# Designing an antibody against an IrrE N-terminal-like domain

An aspartate sits in a short loop between a helix and a strand of our target, the IrrE N-terminal-like domain-containing protein from Peptococcus. Around it lies a mixed surface of charged and hydrophobic side chains.

Target sequence: MYDAAAQQAISLARKLKNKYGDAESICIAKDIHILFTALSRGVTGLHVHTHRMHTIAIQKSLDPYLTRFILGHELGHYFMDKARNKLYIDPYISKNNYIERRADIFSAALILPEKIPEGFADYTSAQLARYYGVPTWTVDLIYKSYFF

Starting antibody Fv: VH: QVQLQQSDAELVKPGASVKISCKASGYNFIGRSMHWVKQKPEQGLEWIGYIAPRSGTTKYNEKFKGKATLTADKSSSTAYMQLNSLTSEDSAVYFCKMGLIGYWGQGTTLTVSS VL: DIVMTQSQKFMSTSLGNRVSVTCKASQNIDDDLAWFQQKPGQSPKTLIYSAGNRFSGVPDRFTGSGSGTDFTLTINNVQSEDLAEYFCQQYDSTVLTFGGGTKLEIK

Here is the predicted structure of the unmutated complex.
Amino acid sequence: MYDAAAQQAISLARKLKNKYGDAESICIAKDIHILFTALSRGVTGLHVHTHRMHTIAIQKSLDPYLTRFILGHELGHYFMDKARNKLYIDPYISKNNYIERRADIFSAALILPEKIPEGFADYTSAQLARYYGVPTWTVDLIYKSYFF
Amino acid sequence: QVQLQQSDAELVKPGASVKISCKASGYNFIGRSMHWVKQKPEQGLEWIGYIAPRSGTTKYNEKFKGKATLTADKSSSTAYMQLNSLTSEDSAVYFCKMGLIGYWGQGTTLTVSS
Amino acid sequence: DIVMTQSQKFMSTSLGNRVSVTCKASQNIDDDLAWFQQKPGQSPKTLIYSAGNRFSGVPDRFTGSGSGTDFTLTINNVQSEDLAEYFCQQYDSTVLTFGGGTKLEIK
């Protein structure tokens, strides 16, 4: 059940990347406004749907790699947790944890290349995660057949 | 209110270059792409490309690669389109446009005449 | 590139009538379609996005319908200010393309 939802998020992210490009390009293609502004303490990003428009607000002055990951995370919510995509949520899994993990997997799949590049053959998942700016557990999950 | 103010009409000779400006106000300039569209008299609209002012990322219609160059100045909230090696086929009205479905500039008429 | 076809270049109608402008895509574009209105001597203005959603300030007599490849802009109770050219645009592809336009004349 968890593995199926993760694979659906990975597959959707790769389909969108193939069609539109990186996260910023997807926002442009879907007319999603990106707003860089001061947010409440501890908040790095959020998705707002007001006035029939979609806006992703991101905490200003963040590191570019973190900004990229947060943008992809909010796009995950847009595609998987909004009216356009009605993904089934397993009732035996915590909704909030499941939804947030799924958005992280989506973002990592947008950022990570589909196959590990030849030059990274000796890298650990932690080293790959640091290089691409994604959480290590997402690297482990997305490249599961390579590492496990 | 959202306003896109474009530079004045241009009359130029073949072979010259021109730079059309589009000054934005009333919205978050760096948070939206700026698109450029060509309209020839009595003809339809043709998409030229966009620029994302935050990153400087551009995408062009293949037909306009080498013809058009898109830039943006974040500090003045102004987008620019340069057209090179002008010919009579470049005579048209050129529009800037905020995003895919946003507001349009008033248009800049370019006439290329010998 | 995705070709957008508006088969009728000209349409003529009377005040108060209903008119429908059609647009056909060369491939499936889901609902990624917009309609624009351009009055003589003016810039285009957005009427419809996502095939059926009215843009801000657009009267409810303008409706959009369709999905996939066949799309329709319907103007109910045509008014004199509706004298304009109407264009469709797809944004399913990263290369945006427009229909050739339909000029509406009002008798």

Binder residues are marked HC (heavy chain) or LC (light chain) and numbered sequentially along each chain. Every structure and binding outcome here is computed rather than measured.

In the starting model, HC R32, L100 and I101 gather at that aspartate, target D31. HC G31 pairs its backbone with target I34, HC S33 and Y50 rest on target I28, and HC R54 and S55 engage target E24. LC D32 and D92 form salt bridges with target K30 and K19, respectively. Each variant is compared with its parent, the best design so far.

## 1. HC I30L and Y50F

The predicted effect of this pair on binding is detrimental. In the parent, HC I30 grazes target F36, and HC Y50 lies against target I28. The variant cannot be placed reliably, so we cannot tell whether the reshaped aliphatic side chain or the missing hydroxyl is responsible. The parent stays.

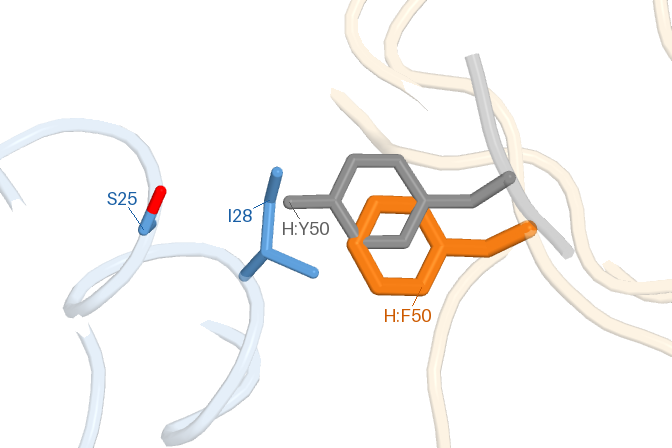
HC Y50F near target S25 and I28, with the old side chain gray, the new one orange and target residues blue. The close-ups each come from a single predicted structure, whose polar contacts are dashed; the text goes by what most predictions agree on, which may be fewer bonds.

## 2. HC Y50K and LC Y91R

For this variant, predicted binding deteriorates, and the pair is dropped. The parent's HC Y50 covers target I28, while LC Y91 brushes target A29. Positive charges may suit these nonpolar neighbors poorly, but no dependable model of the complex emerges to show it.

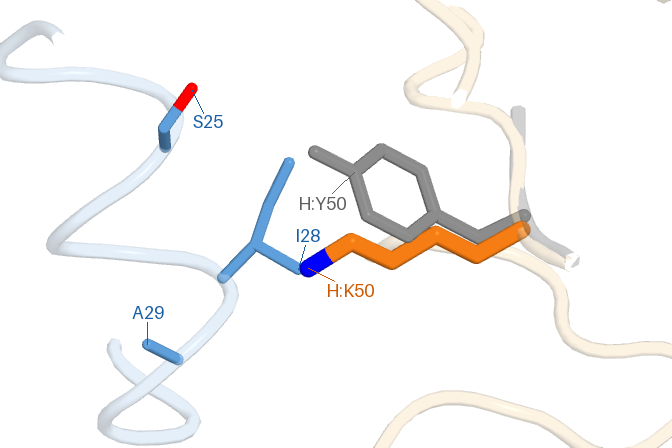
HC Y50K, laid onto the parent's pose, with target S25, I28 and A29.

## 3. HC T57K

The HC T57K substitution boosts predicted affinity. Threonine in this CDR-H2 position only just reaches target E24, whereas the longer, positive lysine forms a salt bridge with target D22. That charge pair probably explains the gain, and the variant becomes the parent.

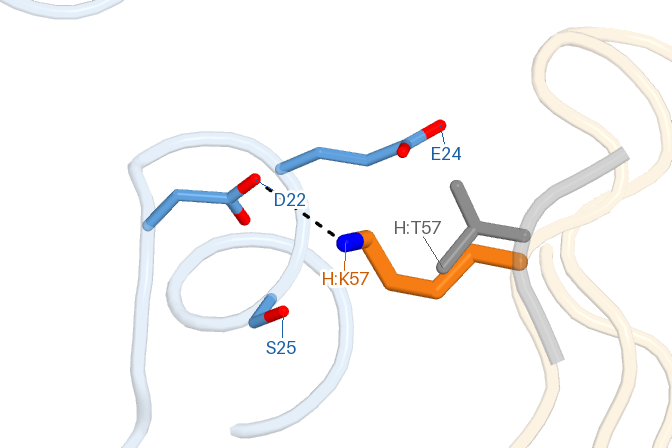
HC T57K with target D22, E24 and S25.

## 4. HC I30T, G31V and R32N, with LC T94P

Together, these substitutions are predicted to stabilize the complex, and all are carried forward. HC V31 keeps glycine's backbone hydrogen bond to target I34 and adds packing along the strand at H33, I34 and L35. HC N32 rests on target H33, as arginine does, and also hydrogen-bonds to it.

HC T30 lightly touches target I34, where isoleucine has no steady partner. LC P94 preserves threonine's packing on target Y20, while LC Y49 loses a hydrogen bond to the target R52 backbone. A closer fit to the strand is a plausible cause, but no single substitution can take the credit.

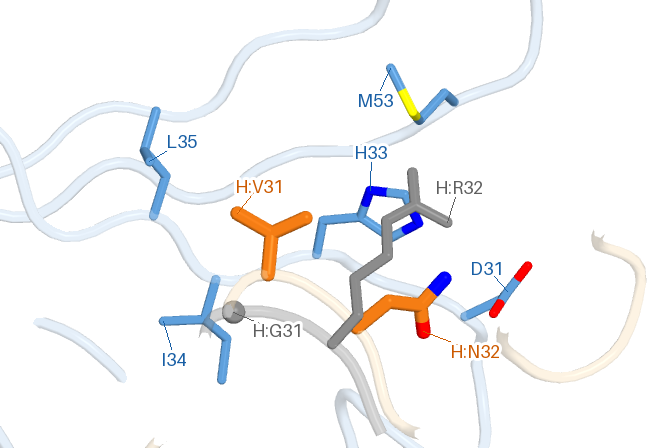
HC G31V and R32N with target D31, H33, I34, L35 and M53.

## 5. HC S55T

The effect of HC S55T on computed binding is detrimental, so serine stays. Threonine retains the hydrogen bond to target E24 and adds packing against it. These contacts do not explain the loss, though the position may have little room for an extra methyl group.

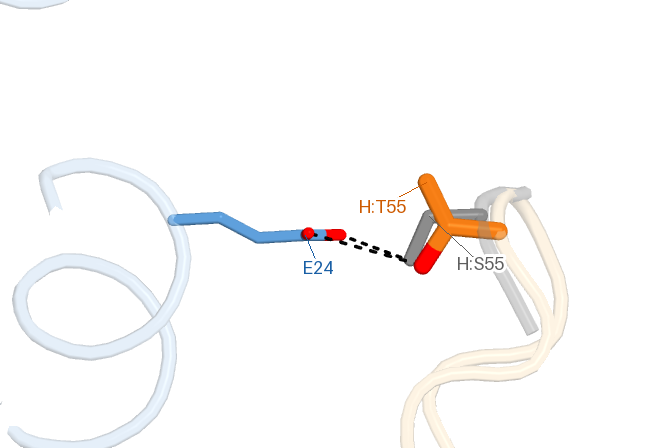
HC S55T beside target E24.

## 6. HC R54Y and K57T

For this variant, binding is expected to deteriorate sharply. In the parent, HC R54 pairs with target E24 and leans on F36, while HC K57 pairs with target D22 and leans on E24. The variant removes both positive charges from this acidic patch, and its placement is uncertain. Undoing HC T57K probably contributes, leaving the arginine's share unknown. Both basic residues stay.

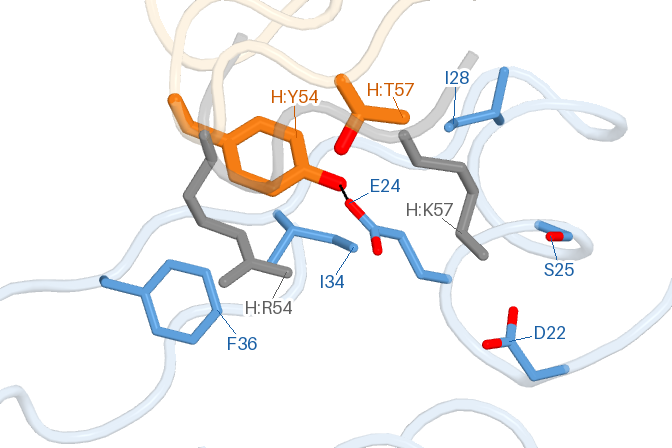
HC R54Y and K57T with target D22, E24, S25, I28, I34 and F36.

## 7. HC S55Y and L100N

These substitutions severely compromise predicted affinity and are discarded. The parent's HC S55 hydrogen-bonds to target E24, and HC L100 lies across target A29, K30 and D31, bonding to D31 through its backbone. Added bulk at the first position or lost hydrophobicity at the second could be responsible, but there is no trustworthy model to inspect.

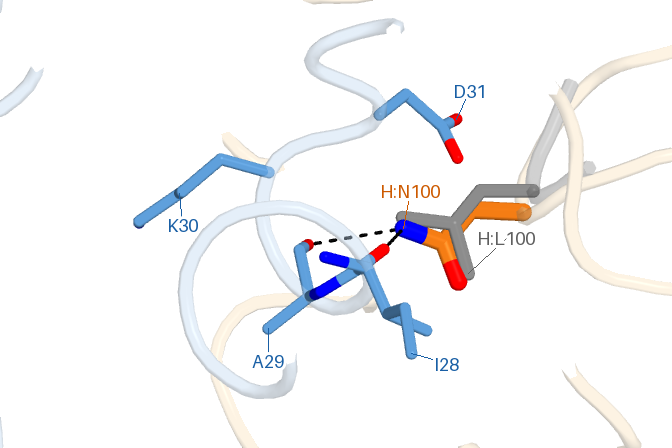
HC L100N with target I28, A29, K30 and D31.

## 8. HC Y50N

The computed outcome of HC Y50N is a greatly destabilized complex, with no clear binding arrangement. A short, polar asparagine probably cannot replace the broad ring against target I28. Tyrosine stays. Phenylalanine and lysine also fare worse here, although each comes with a second substitution.

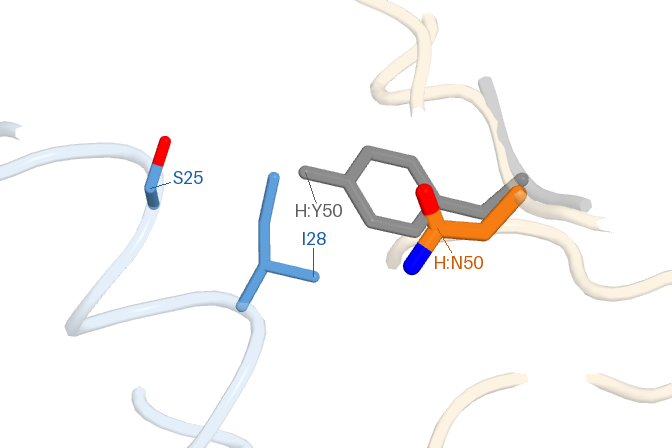
HC Y50N with target S25 and I28.

## 9. HC L100I

The predicted effect of HC L100I on binding is favorable, and it joins the parent. Isoleucine keeps the backbone hydrogen bond to target D31 and the packing on A29 and D31, but gives up leucine's contact with K30. Its branching may suit the CDR-H3 loop better, though the contacts alone do not account for the gain.

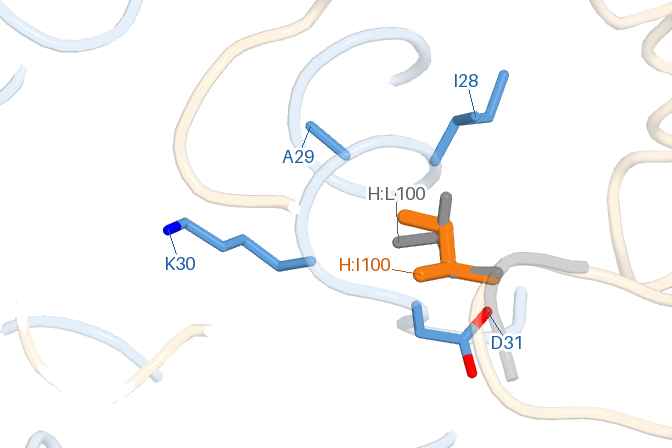
HC L100I with target I28, A29, K30 and D31.

## 10. HC S55Y

For the HC S55Y variant, modelled binding deteriorates. Tyrosine loses serine's hydrogen bond to target E24 and merely skims E24 and F36. A new bond from HC K57 to target S25 does not compensate. Taken with the threonine result, this suggests that the position needs a hydroxyl on a very small side chain. Serine remains.

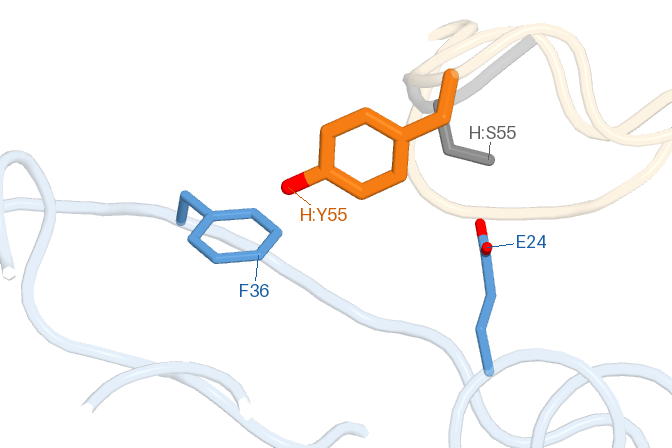
HC S55Y with target E24 and F36.

## 11. LC Y49K, S50I, S56N and D92F

This set compromises predicted affinity and is not kept. LC F92 retains the backbone hydrogen bond to target Y20 but trades the salt bridge with target K19 for packing. LC N56 loses serine's contact with target R52, and LC position 50 has no steady partner before or after.

LC K49, like the framework tyrosine it replaces, rests on target R52 and bonds to its backbone, while the LC R54 backbone gains a bond to that same arginine. The lost charge pair is a reasonable suspect, but it is not tested alone.

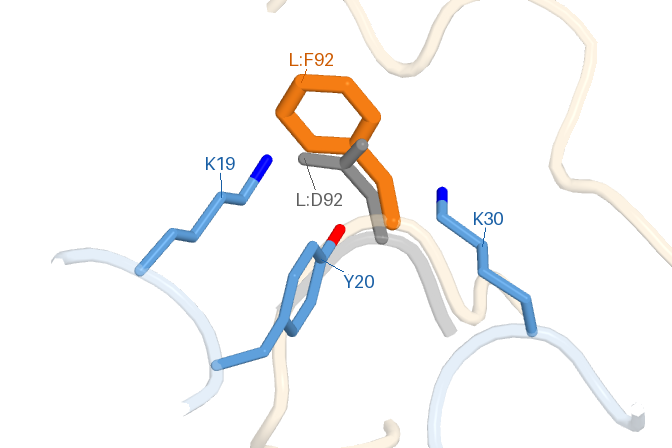
LC D92F with target K19, Y20 and K30.

## 12. HC S33A and I101G

The predicted outcome of this pair is a more stable complex, and both are adopted. HC A33 packs against target I28 as serine does. HC G101 replaces isoleucine's packing on target D31 with a backbone hydrogen bond, and HC N32 also gains a bond to that aspartate. Hydrogen-bond donors may suit it better than a hydrocarbon neighbor, although the alanine could contribute too.

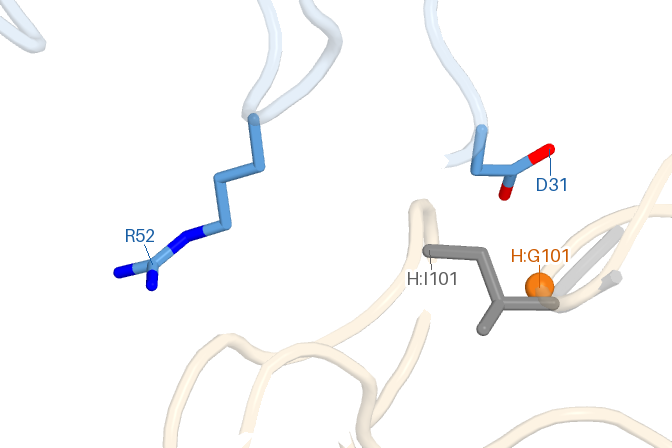
HC I101G with target D31 and R52.

## 13. HC G99N

The effect of HC G99N on modelled binding is detrimental, so glycine stays. Glycine only brushes target D31. Asparagine packs against target H33 and hydrogen-bonds to it, but HC N32 loses its bond to target D31. The added side chain may crowd its neighbors.

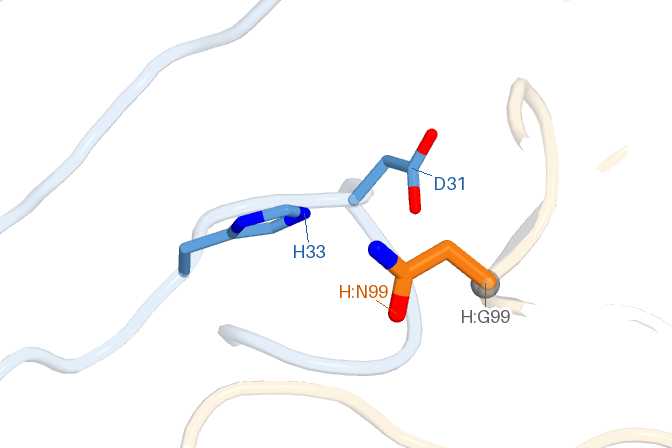
HC G99N with target D31 and H33.

## 14. HC G99A

For the HC G99A variant, predicted binding persists about unchanged, and the parent is retained. Alanine grazes target H33 as well as D31, and HC M98 gains packing on target H33. The bond from HC N32 to target D31 disappears here too, so its loss alone is unlikely to explain the asparagine result.

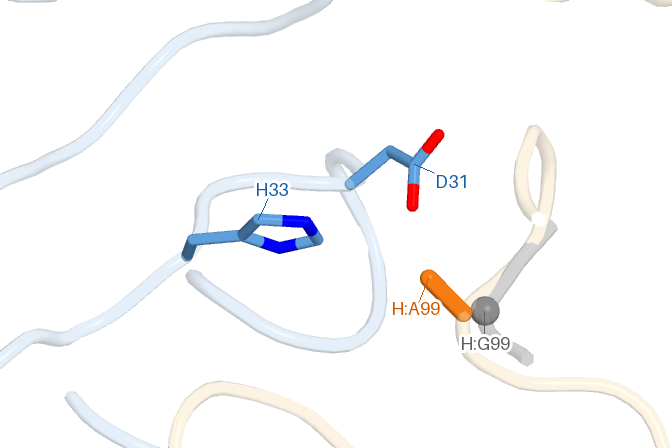
HC G99A with target D31 and H33.

## 15. HC G99H

The HC G99H substitution severely compromises predicted affinity and is rejected. Glycine's light contact with target D31 gives way to a complex that cannot be modelled with confidence. The series suggests a size limit: alanine is tolerated, asparagine is costly and histidine is far more so.

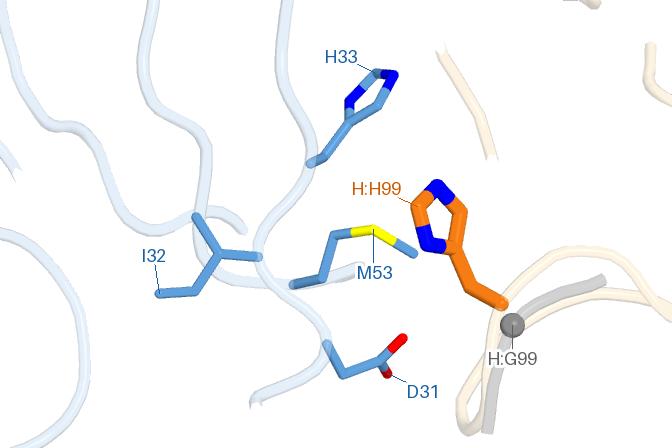
HC G99H with target D31, I32, H33 and M53.

## 16. LC N53S

LC N53S leaves the computed stability of the complex essentially unchanged, and the parent stays. Asparagine makes only glancing contact with target R52, and serine has no lasting contact, so there seems to be little to lose.

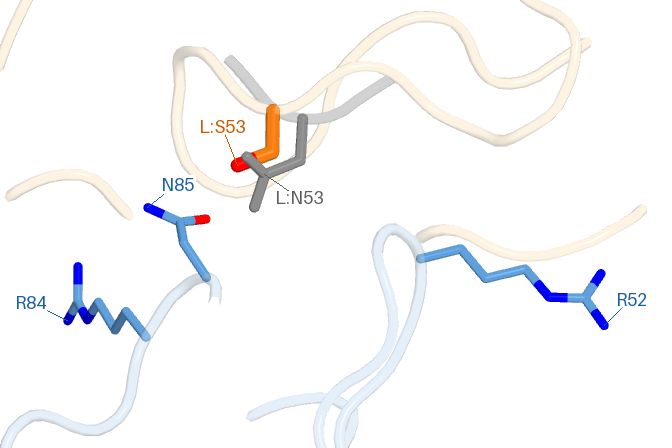
LC N53S with target R52, R84 and N85.

## 17. LC N53Y

The predicted effect of LC N53Y on binding is neutral. Tyrosine also gives up the faint contact with target R52 and finds no steady replacement. Small and large side chains behave alike, suggesting a peripheral position. Asparagine is retained.

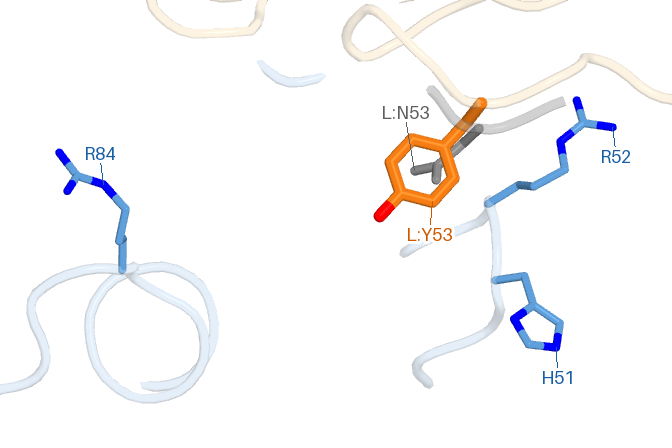
LC N53Y with target H51, R52 and R84.

## What this target wants from a binder

The best design is variant 12, predicted to bind far better than the start. It carries HC I30T, G31V, R32N, S33A, T57K, L100I and I101G, with LC T94P.

Its sequence: VH: QVQLQQSDAELVKPGASVKISCKASGYNFTVNAMHWVKQKPEQGLEWIGYIAPRSGKTKYNEKFKGKATLTADKSSSTAYMQLNSLTSEDSAVYFCKMGIGGYWGQGTTLTVSS VL: DIVMTQSQKFMSTSLGNRVSVTCKASQNIDDDLAWFQQKPGQSPKTLIYSAGNRFSGVPDRFTGSGSGTDFTLTINNVQSEDLAEYFCQQYDSPVLTFGGGTKLEIK

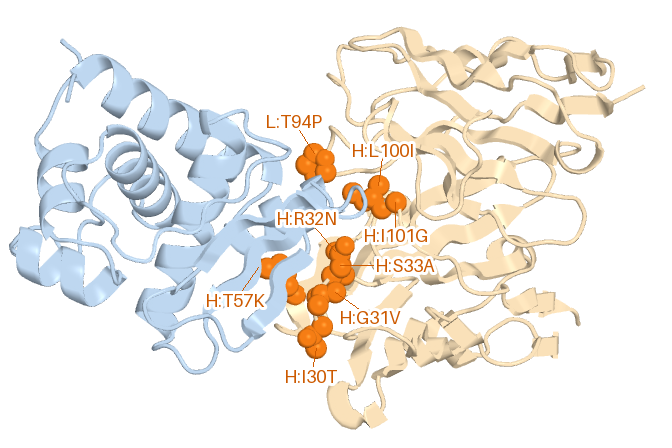
The whole final complex, with the target pale blue, the binder pale orange and side chains that differ from the start as orange spheres.

Around target D31, the predictions favor hydrogen bonds from HC N32 and from the backbones of HC I100 and G101. Along the neighboring strand, they favor a design with compact, hydrophobic HC V31 against target H33, I34 and L35. Target I28 is best covered by tyrosine at HC 50, with a small residue at HC 33.

The predictions also favor complementary charges: HC R54 and K57 facing target E24 and D22, and LC D32 and D92 facing target K30 and K19. Serine at HC 55 supplies a small hydrogen-bonding partner for target E24. LC P94 adds packing on target K19 and Y20, and LC Y49 holds target R52.

The models argue against removing those charge pairs, replacing HC Y50, enlarging HC S55, or going beyond alanine in size at HC 99, even when the larger side chain makes new contacts.